Changing a minibinder one residue at a time

The target is a PHP domain-containing protein.

Target sequence: MDYAWKEAKEEAKKLDMIFIPAIEIKTLSGHLIGLGLTEFVPSLLDLEETIDRIHEQGAIAVAPHPYDIKGDGIREGIKHVDAVEVFNPYNMDRISNKLAVKTAKKLGKPMVVGSDAHTVNMLGRCLNEINAWDVDSVLKEIMKNRVKLSVGYFSMDILVDWVKKRFELSEWYVLDYIDNNYSPLKSWVSKRMLHRFLHSKNPINKFIWKSMGYTGLTASVFYSFLTNQKTNI

Starting binder: MMYLHIVESDFGVVLAFATKEPDLGVSIEALSEDRFLLIAIYGGYELTTEARRRQVALDAFRLIREVMEEARS

Backbone model:
Amino acid sequence: MDYAWKEAKEEAKKLDMIFIPAIEIKTLSGHLIGLGLTEFVPSLLDLEETIDRIHEQGAIAVAPHPYDIKGDGIREGIKHVDAVEVFNPYNMDRISNKLAVKTAKKLGKPMVVGSDAHTVNMLGRCLNEINAWDVDSVLKEIMKNRVKLSVGYFSMDILVDWVKKRFELSEWYVLDYIDNNYSPLKSWVSKRMLHRFLHSKNPINKFIWKSMGYTGLTASVFYSFLTNQKTNI
Amino acid sequence: MMYLHIVESDFGVVLAFATKEPDLGVSIEALSEDRFLLIAIYGGYELTTEARRRQVALDAFRLIREVMEEARS
């Protein structure tokens, strides 16, 4: 076991918490989570080879957001995994989450939920209630499908605020990238748009940004409907 | 009874942990929301190896631990 993971497990016990070593692994078929790992797992291997290496460690393979519209999911490859992440709040097209639930149930796969939380306001919305006391009991209860799921989507206000915070914390890096990689006209336009996004207190600007977010959401729903029809839900 | 959290990022970092309470029972905004986000951002720029991805996840967990301990004091 990695020394840093051993230390994290000991620190978690002091808080009555369980730390579970985990890695998101890019496979040739998409992303996979190794849950309960003790050793490194190489990226860019075949899906089944990656799962075999996870199992060699006594860990389980979890398919994160398998039908996401970004194409990072393994889709039908979930037939090979130990558990399926059937809800991620960033799948705001909503069809991707529903398809994951339906397919996991059809295949008899254990279900978990995950989040892509980047701020404290995003934590605690997606929970896996589980009767466990250590890493091994967590894995066993997941494999037995003894997990009670709680889910929730983020509001557009939360998502806009998160994007604003991200750019505020990295504004100097973003401005430097614009200066070094954009043409003078594109640079000037981009800096003005960034400034208005981050610093304008005009309610019209907030409304504009939320409207763009909802437009993107609508497009993602349409795209997901077209791409996920072929899965034969 | 525990609540398992599986927290993912765009940079291939996964933080998995279980707590006795469904929320963290603390306001992380009081101490370090910006530190949590900075770990995720800067770790992503330096995530060239699996070892670095593991270290970023451990740093995030330690930040959560520190916030919980300070809130209890």

All structures and binding outcomes here are predictions, with no measured affinities behind them.

What does Val7→Ala do to the starting binder, our first template? Valine rests against the target's Ala117.

Result: Predicted binding is about the same. Alanine only grazes the target's Ser115, Ala117 and Leu123, so the valine contact probably adds little.

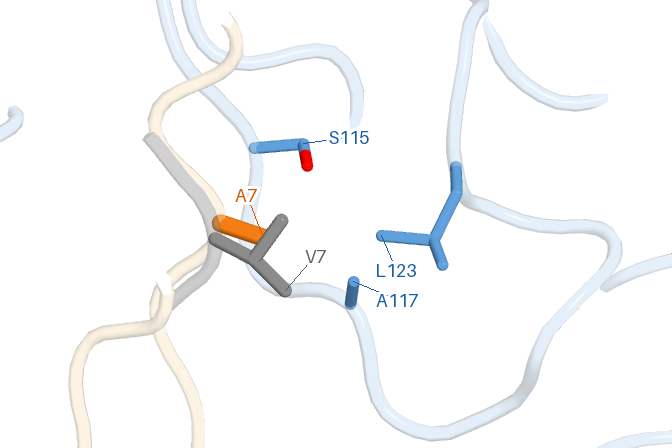
Val7→Ala near target Ser115, Ala117 and Leu123, with the old side chain gray, the new one orange and target residues blue. These views use one predicted model apiece and draw its polar contacts as dashes; the description keeps to bonds found in a majority of the models.

How does the binder take Glu50→Asp? Glutamate lies against the target's Ile23 and Phe40.

Result: The mutant is expected to bind about as well. The shorter acid keeps Phe40 and lets go of Ile23, apparently at little cost.

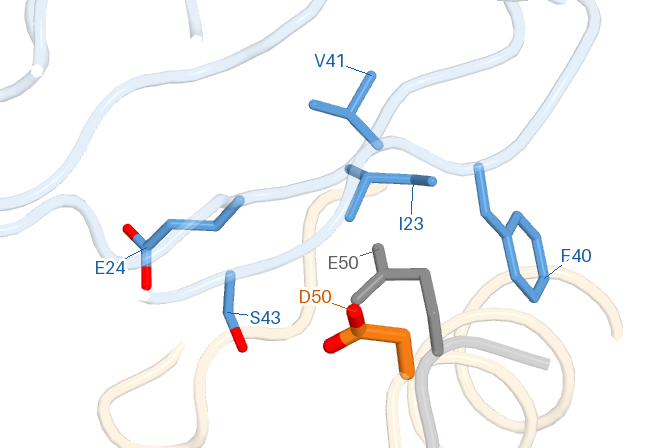
Glu50→Asp with target Ile23, Glu24 and Phe40.

What happens with Val14→Tyr? This valine, on the binder's second strand, nestles among the target's Ala22, Ile23, Glu24 and Ile33.

Result: A far weaker binder is expected, and no reliable bound structure emerges. A site that fits a compact valine probably cannot hold an aromatic ring.

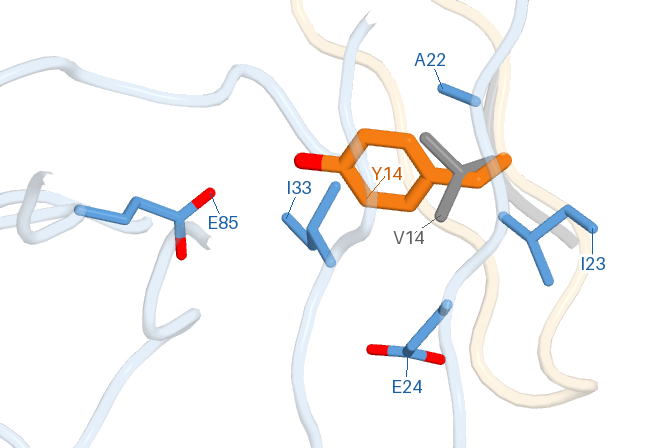
Val14→Tyr with target Ala22, Ile23, Glu24 and Ile33.

Does Asp34→Tyr matter? The aspartate sits in a binder loop and has no lasting contact with the target.

Result: Expected binding is essentially unchanged. Tyrosine reaches the target's Leu169, but this contact may be too peripheral to count.

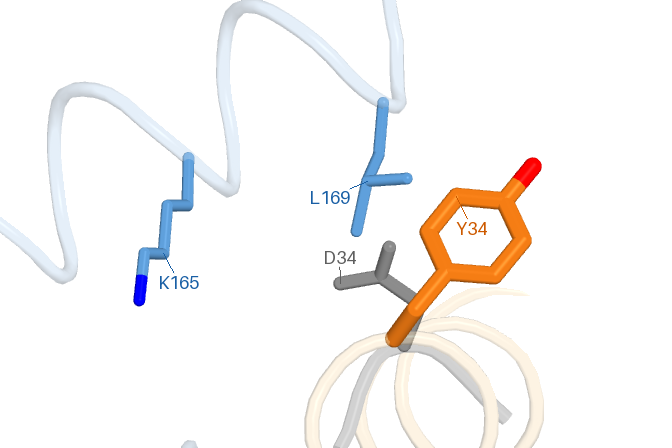
Asp34→Tyr with target Lys165 and Leu169.

What about Leu4→Thr, on the first strand? Leucine's backbone hydrogen-bonds to the target's Asn128, and the residue lies against both Asn128 and Val138.

Result: This mutant is expected to be a much weaker binder, with no dependable placement on the target. Threonine suits strands, but it is shorter and more polar, and likely cannot replace leucine's hydrophobic packing.

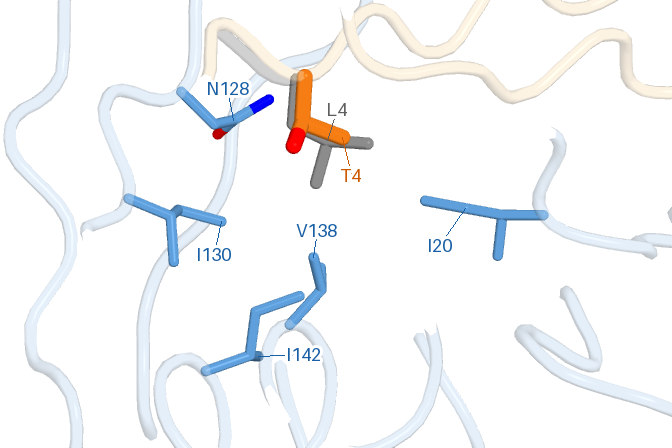
Leu4→Thr with target Asn128, Val138 and Ile142.

What follows from Leu37→Ala? This fourth-strand leucine touches Leu169 on a target helix.

Result: The prediction hardly moves. Alanine meets the target's Lys165 instead, while binder Leu38 takes up Leu169, which may compensate.

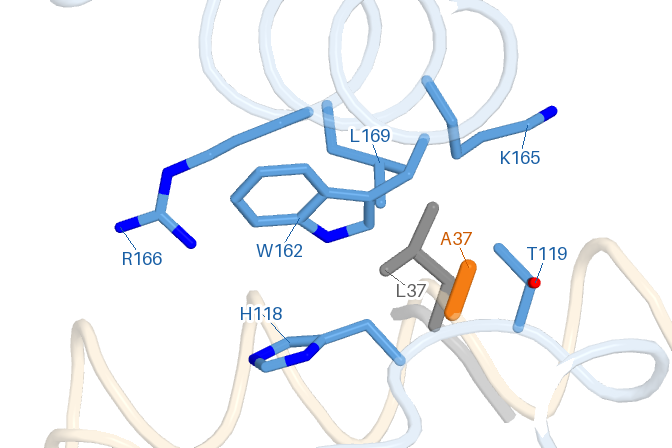
Leu37→Ala with target Lys165 and Leu169.

How does Met68→Gly fare? The methionine extends from the binder's helix to the target's Met17.

Result: The mutant is expected to be a weaker binder. Glycine makes no stable contact, so the substitution removes hydrophobic packing and may also loosen the helix.

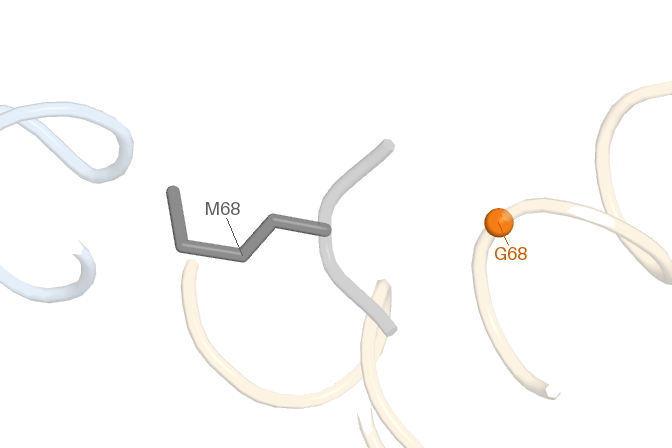
Met68→Gly, with the old binder overlaid on the new pose and no target residue near enough to draw.

What does Gly25→Ala bring? This third-strand glycine makes no consistent contact with the target.

Result: The mutant is expected to be a stronger binder and becomes the template. Alanine has no steady contact either. Elsewhere, binder Ile28 gains the target's Leu123 while other contacts go, including the salt bridge from binder Arg62 to target Glu7. The contacts offer no clear explanation, though replacing a flexible glycine may steady the strand.

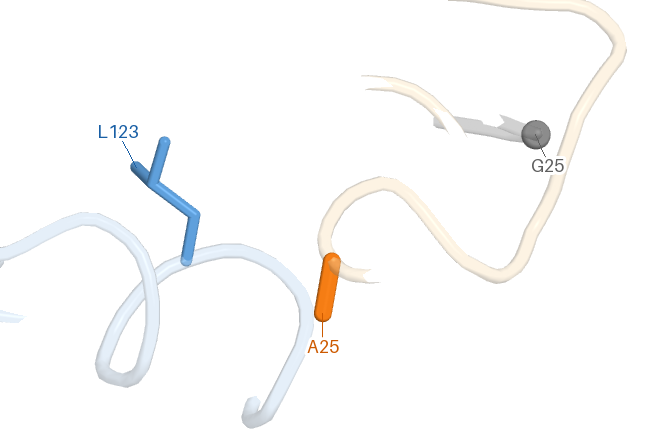
Gly25→Ala near target Leu123, with the old binder overlaid on the new pose.

With Ala25 in place, what does Ala16→Val do? Alanine pairs its backbone with Ile20 on a target strand.

Result: Binding is expected to be much weaker. Valine keeps the backbone bond and adds contacts with the target's Ile20, Ala22 and Leu35. More contact need not mean a better fit: the extra bulk may crowd the paired strands.

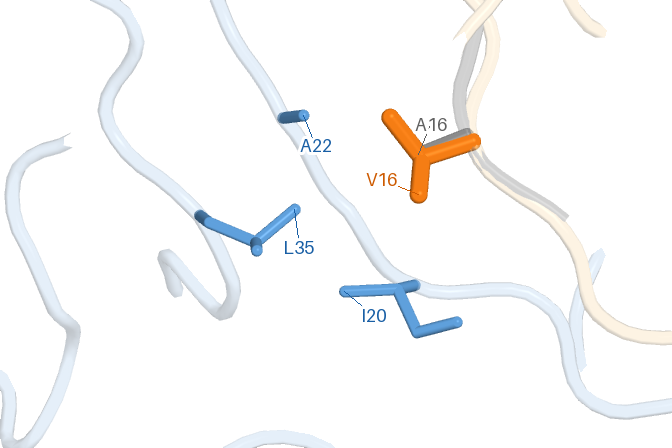
Ala16→Val with target Ile20, Ala22 and Leu35.

What is the effect of Met2→Arg? Methionine leans on the target's Ile18 and shares a backbone hydrogen bond with Ile130.

Result: A weaker binder is expected. Arginine retains both interactions, adds a salt bridge to the target's Asp16, and hydrogen-bonds to the backbones of Asp16 and Ala132. These gains do not explain the decline; perhaps a charge sits poorly beside hydrophobic Ile18.

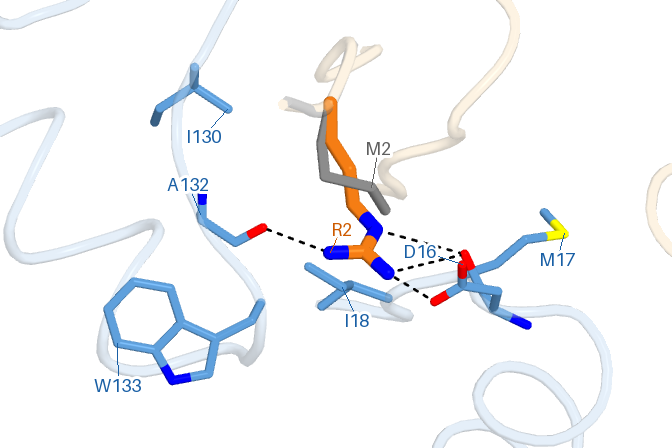
Met2→Arg with target Asp16, Ile18, Ile130 and Ala132.

Does Phe17→Tyr change things? In the template, phenylalanine only brushes the target's Met17, Ile18 and Ile20.

Result: This one is expected to be a weaker binder. Tyrosine settles against Met17, but the binder shifts, and its Glu8 loses a backbone bond to the target's Ser115. The added hydroxyl may be awkward in these nonpolar surroundings.

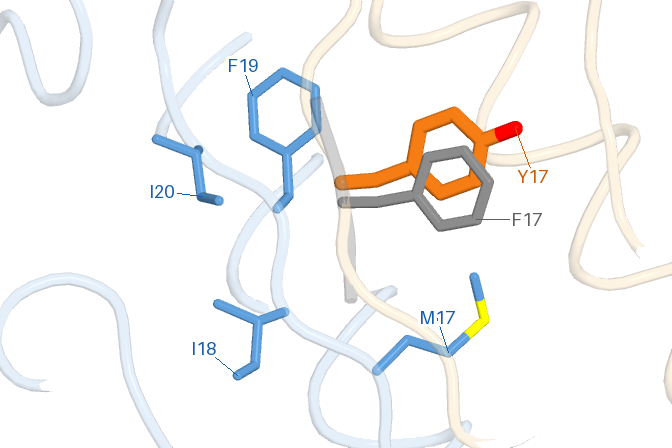
Phe17→Tyr with target Met17, Ile18, Phe19 and Ile20.

What comes of Glu8→Ser? This first-strand glutamate lies close to the target's Glu24 and Glu85, touches Ile33, and hydrogen-bonds to Asn88 and the backbone of Ser115.

Result: The mutant is expected to be a far stronger binder, and it is the new template. Serine makes only glancing contact with the target's Glu24, Ile33 and Asp116. The binder repositions, its Leu4 reaching target Ile142 and its His5 hydrogen-bonding to Ser115. Removing a negative charge from an acidic site probably relieves enough repulsion to outweigh the lost bonds.

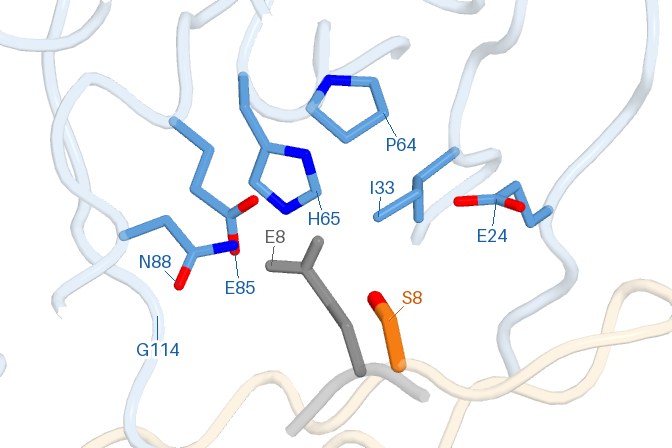
Glu8→Ser with target Glu24, Ile33, Glu85 and Asn88.

On the template carrying Ser8 and Ala25, what does Ala18→Gly do? Alanine touches the target's Ile18 and pairs with its backbone.

Result: A much weaker binder is expected, and the model finds no convincing complex. Glycine could form the same backbone bond, so the likely causes are the missing methyl group and a floppier strand.

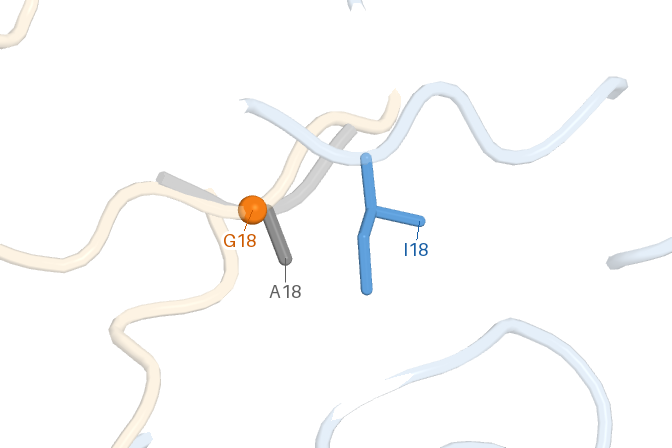
Ala18→Gly with target Ile18.

How about Ala16→Tyr? In this template, alanine both rests on the target's Ile20 and bonds to its backbone.

Result: This mutant is also expected to be a far weaker binder, with no trustworthy bound arrangement. Together with valine, it suggests that position 16 has little room beyond a methyl group.

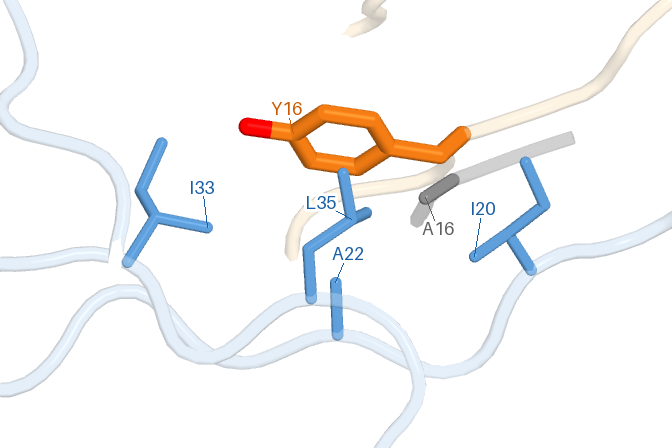
Ala16→Tyr with target Ile20, Ala22, Ile33 and Leu35.

Does Arg54→Lys make a difference? The arginine, on the binder's helix, now lies against the target's Tyr3.

Result: Predicted affinity stays about level. Lysine keeps that contact, as seems reasonable for another long, positively charged side chain.

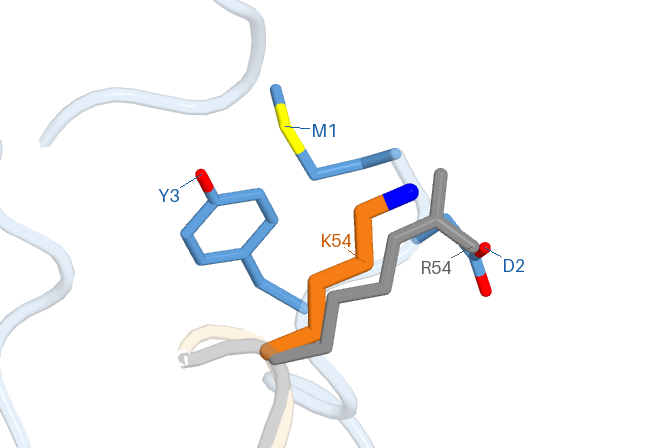
Arg54→Lys with target Met1, Asp2 and Tyr3.

What happens with Leu58→Met? Leucine sits against Ala4, Glu7, Ala8 and Glu11, near the start of the target chain.

Result: The mutant is expected to be a comparable binder. Methionine retains only Glu7, but binder Arg54 gains a hydrogen bond to the backbone of target Asp2 and binder Arg62 meets Glu11, perhaps making up the difference.

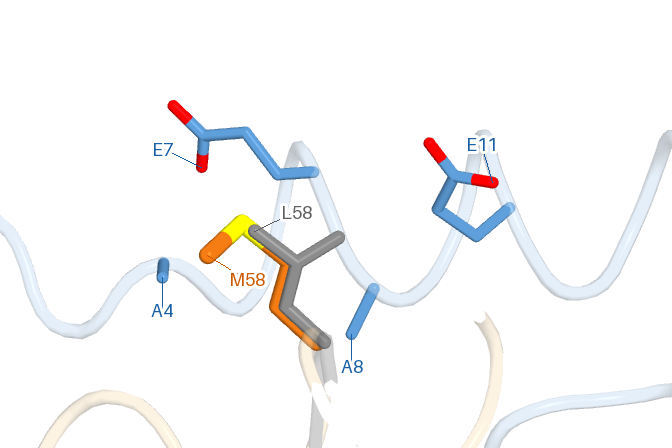
Leu58→Met with target Ala4, Glu7, Ala8 and Glu11.

And Ile41→Glu? This fourth-strand isoleucine contacts the target's His118, Thr119, Val120 and Leu123.

Result: Little change in binding is predicted. Glutamate still touches Thr119 and Val120, and the site may be open enough for its charge to stay in water.

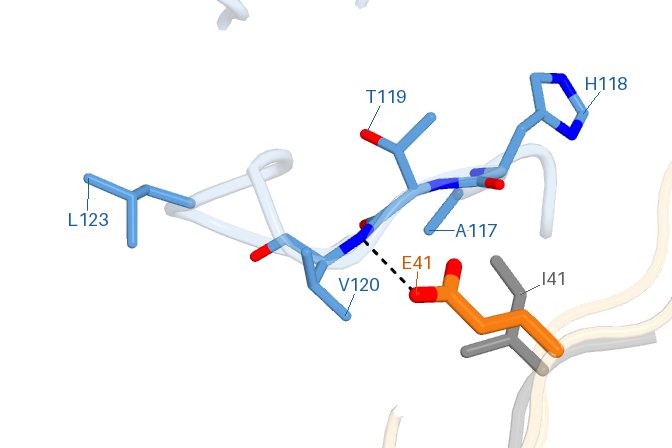
Ile41→Glu with target His118, Thr119, Val120 and Leu123.

The best design overall carries Gly25→Ala and Glu8→Ser, and is expected to be a far stronger binder than the starting one.

Final binder: MMYLHIVSSDFGVVLAFATKEPDLAVSIEALSEDRFLLIAIYGGYELTTEARRRQVALDAFRLIREVMEEARS

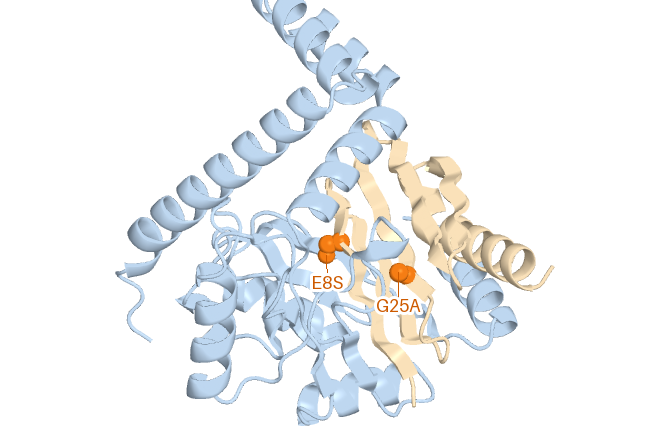
The final complex, with the target pale blue, the binder pale orange and the side chains that differ from the start as orange spheres.

For this target, the predictions favor a binder that pairs its strands with the target's and keeps closely fitted side chains along them. On the first strand, that means hydrophobic Leu4 against target Val138 and Ile142, and Met2 rather than arginine beside Ile18. On the second, it means compact Val14 by target Ala22 and Ile33, and alanines at 16 and 18 opposite Ile20 and Ile18. Phenylalanine is preferred to tyrosine at binder position 17. On the helix, Met68 is worth keeping against target Met17.

The predictions also favor small, neutral serine at binder position 8, and alanine over glycine at 25. Binder positions 7, 34, 37, 41, 50, 54 and 58 tolerate the substitutions tried. The things to avoid are a negative charge facing the target's Glu24 and Glu85, added bulk at binder positions 14 and 16, a short polar residue at 4, and glycine at 18 or 68.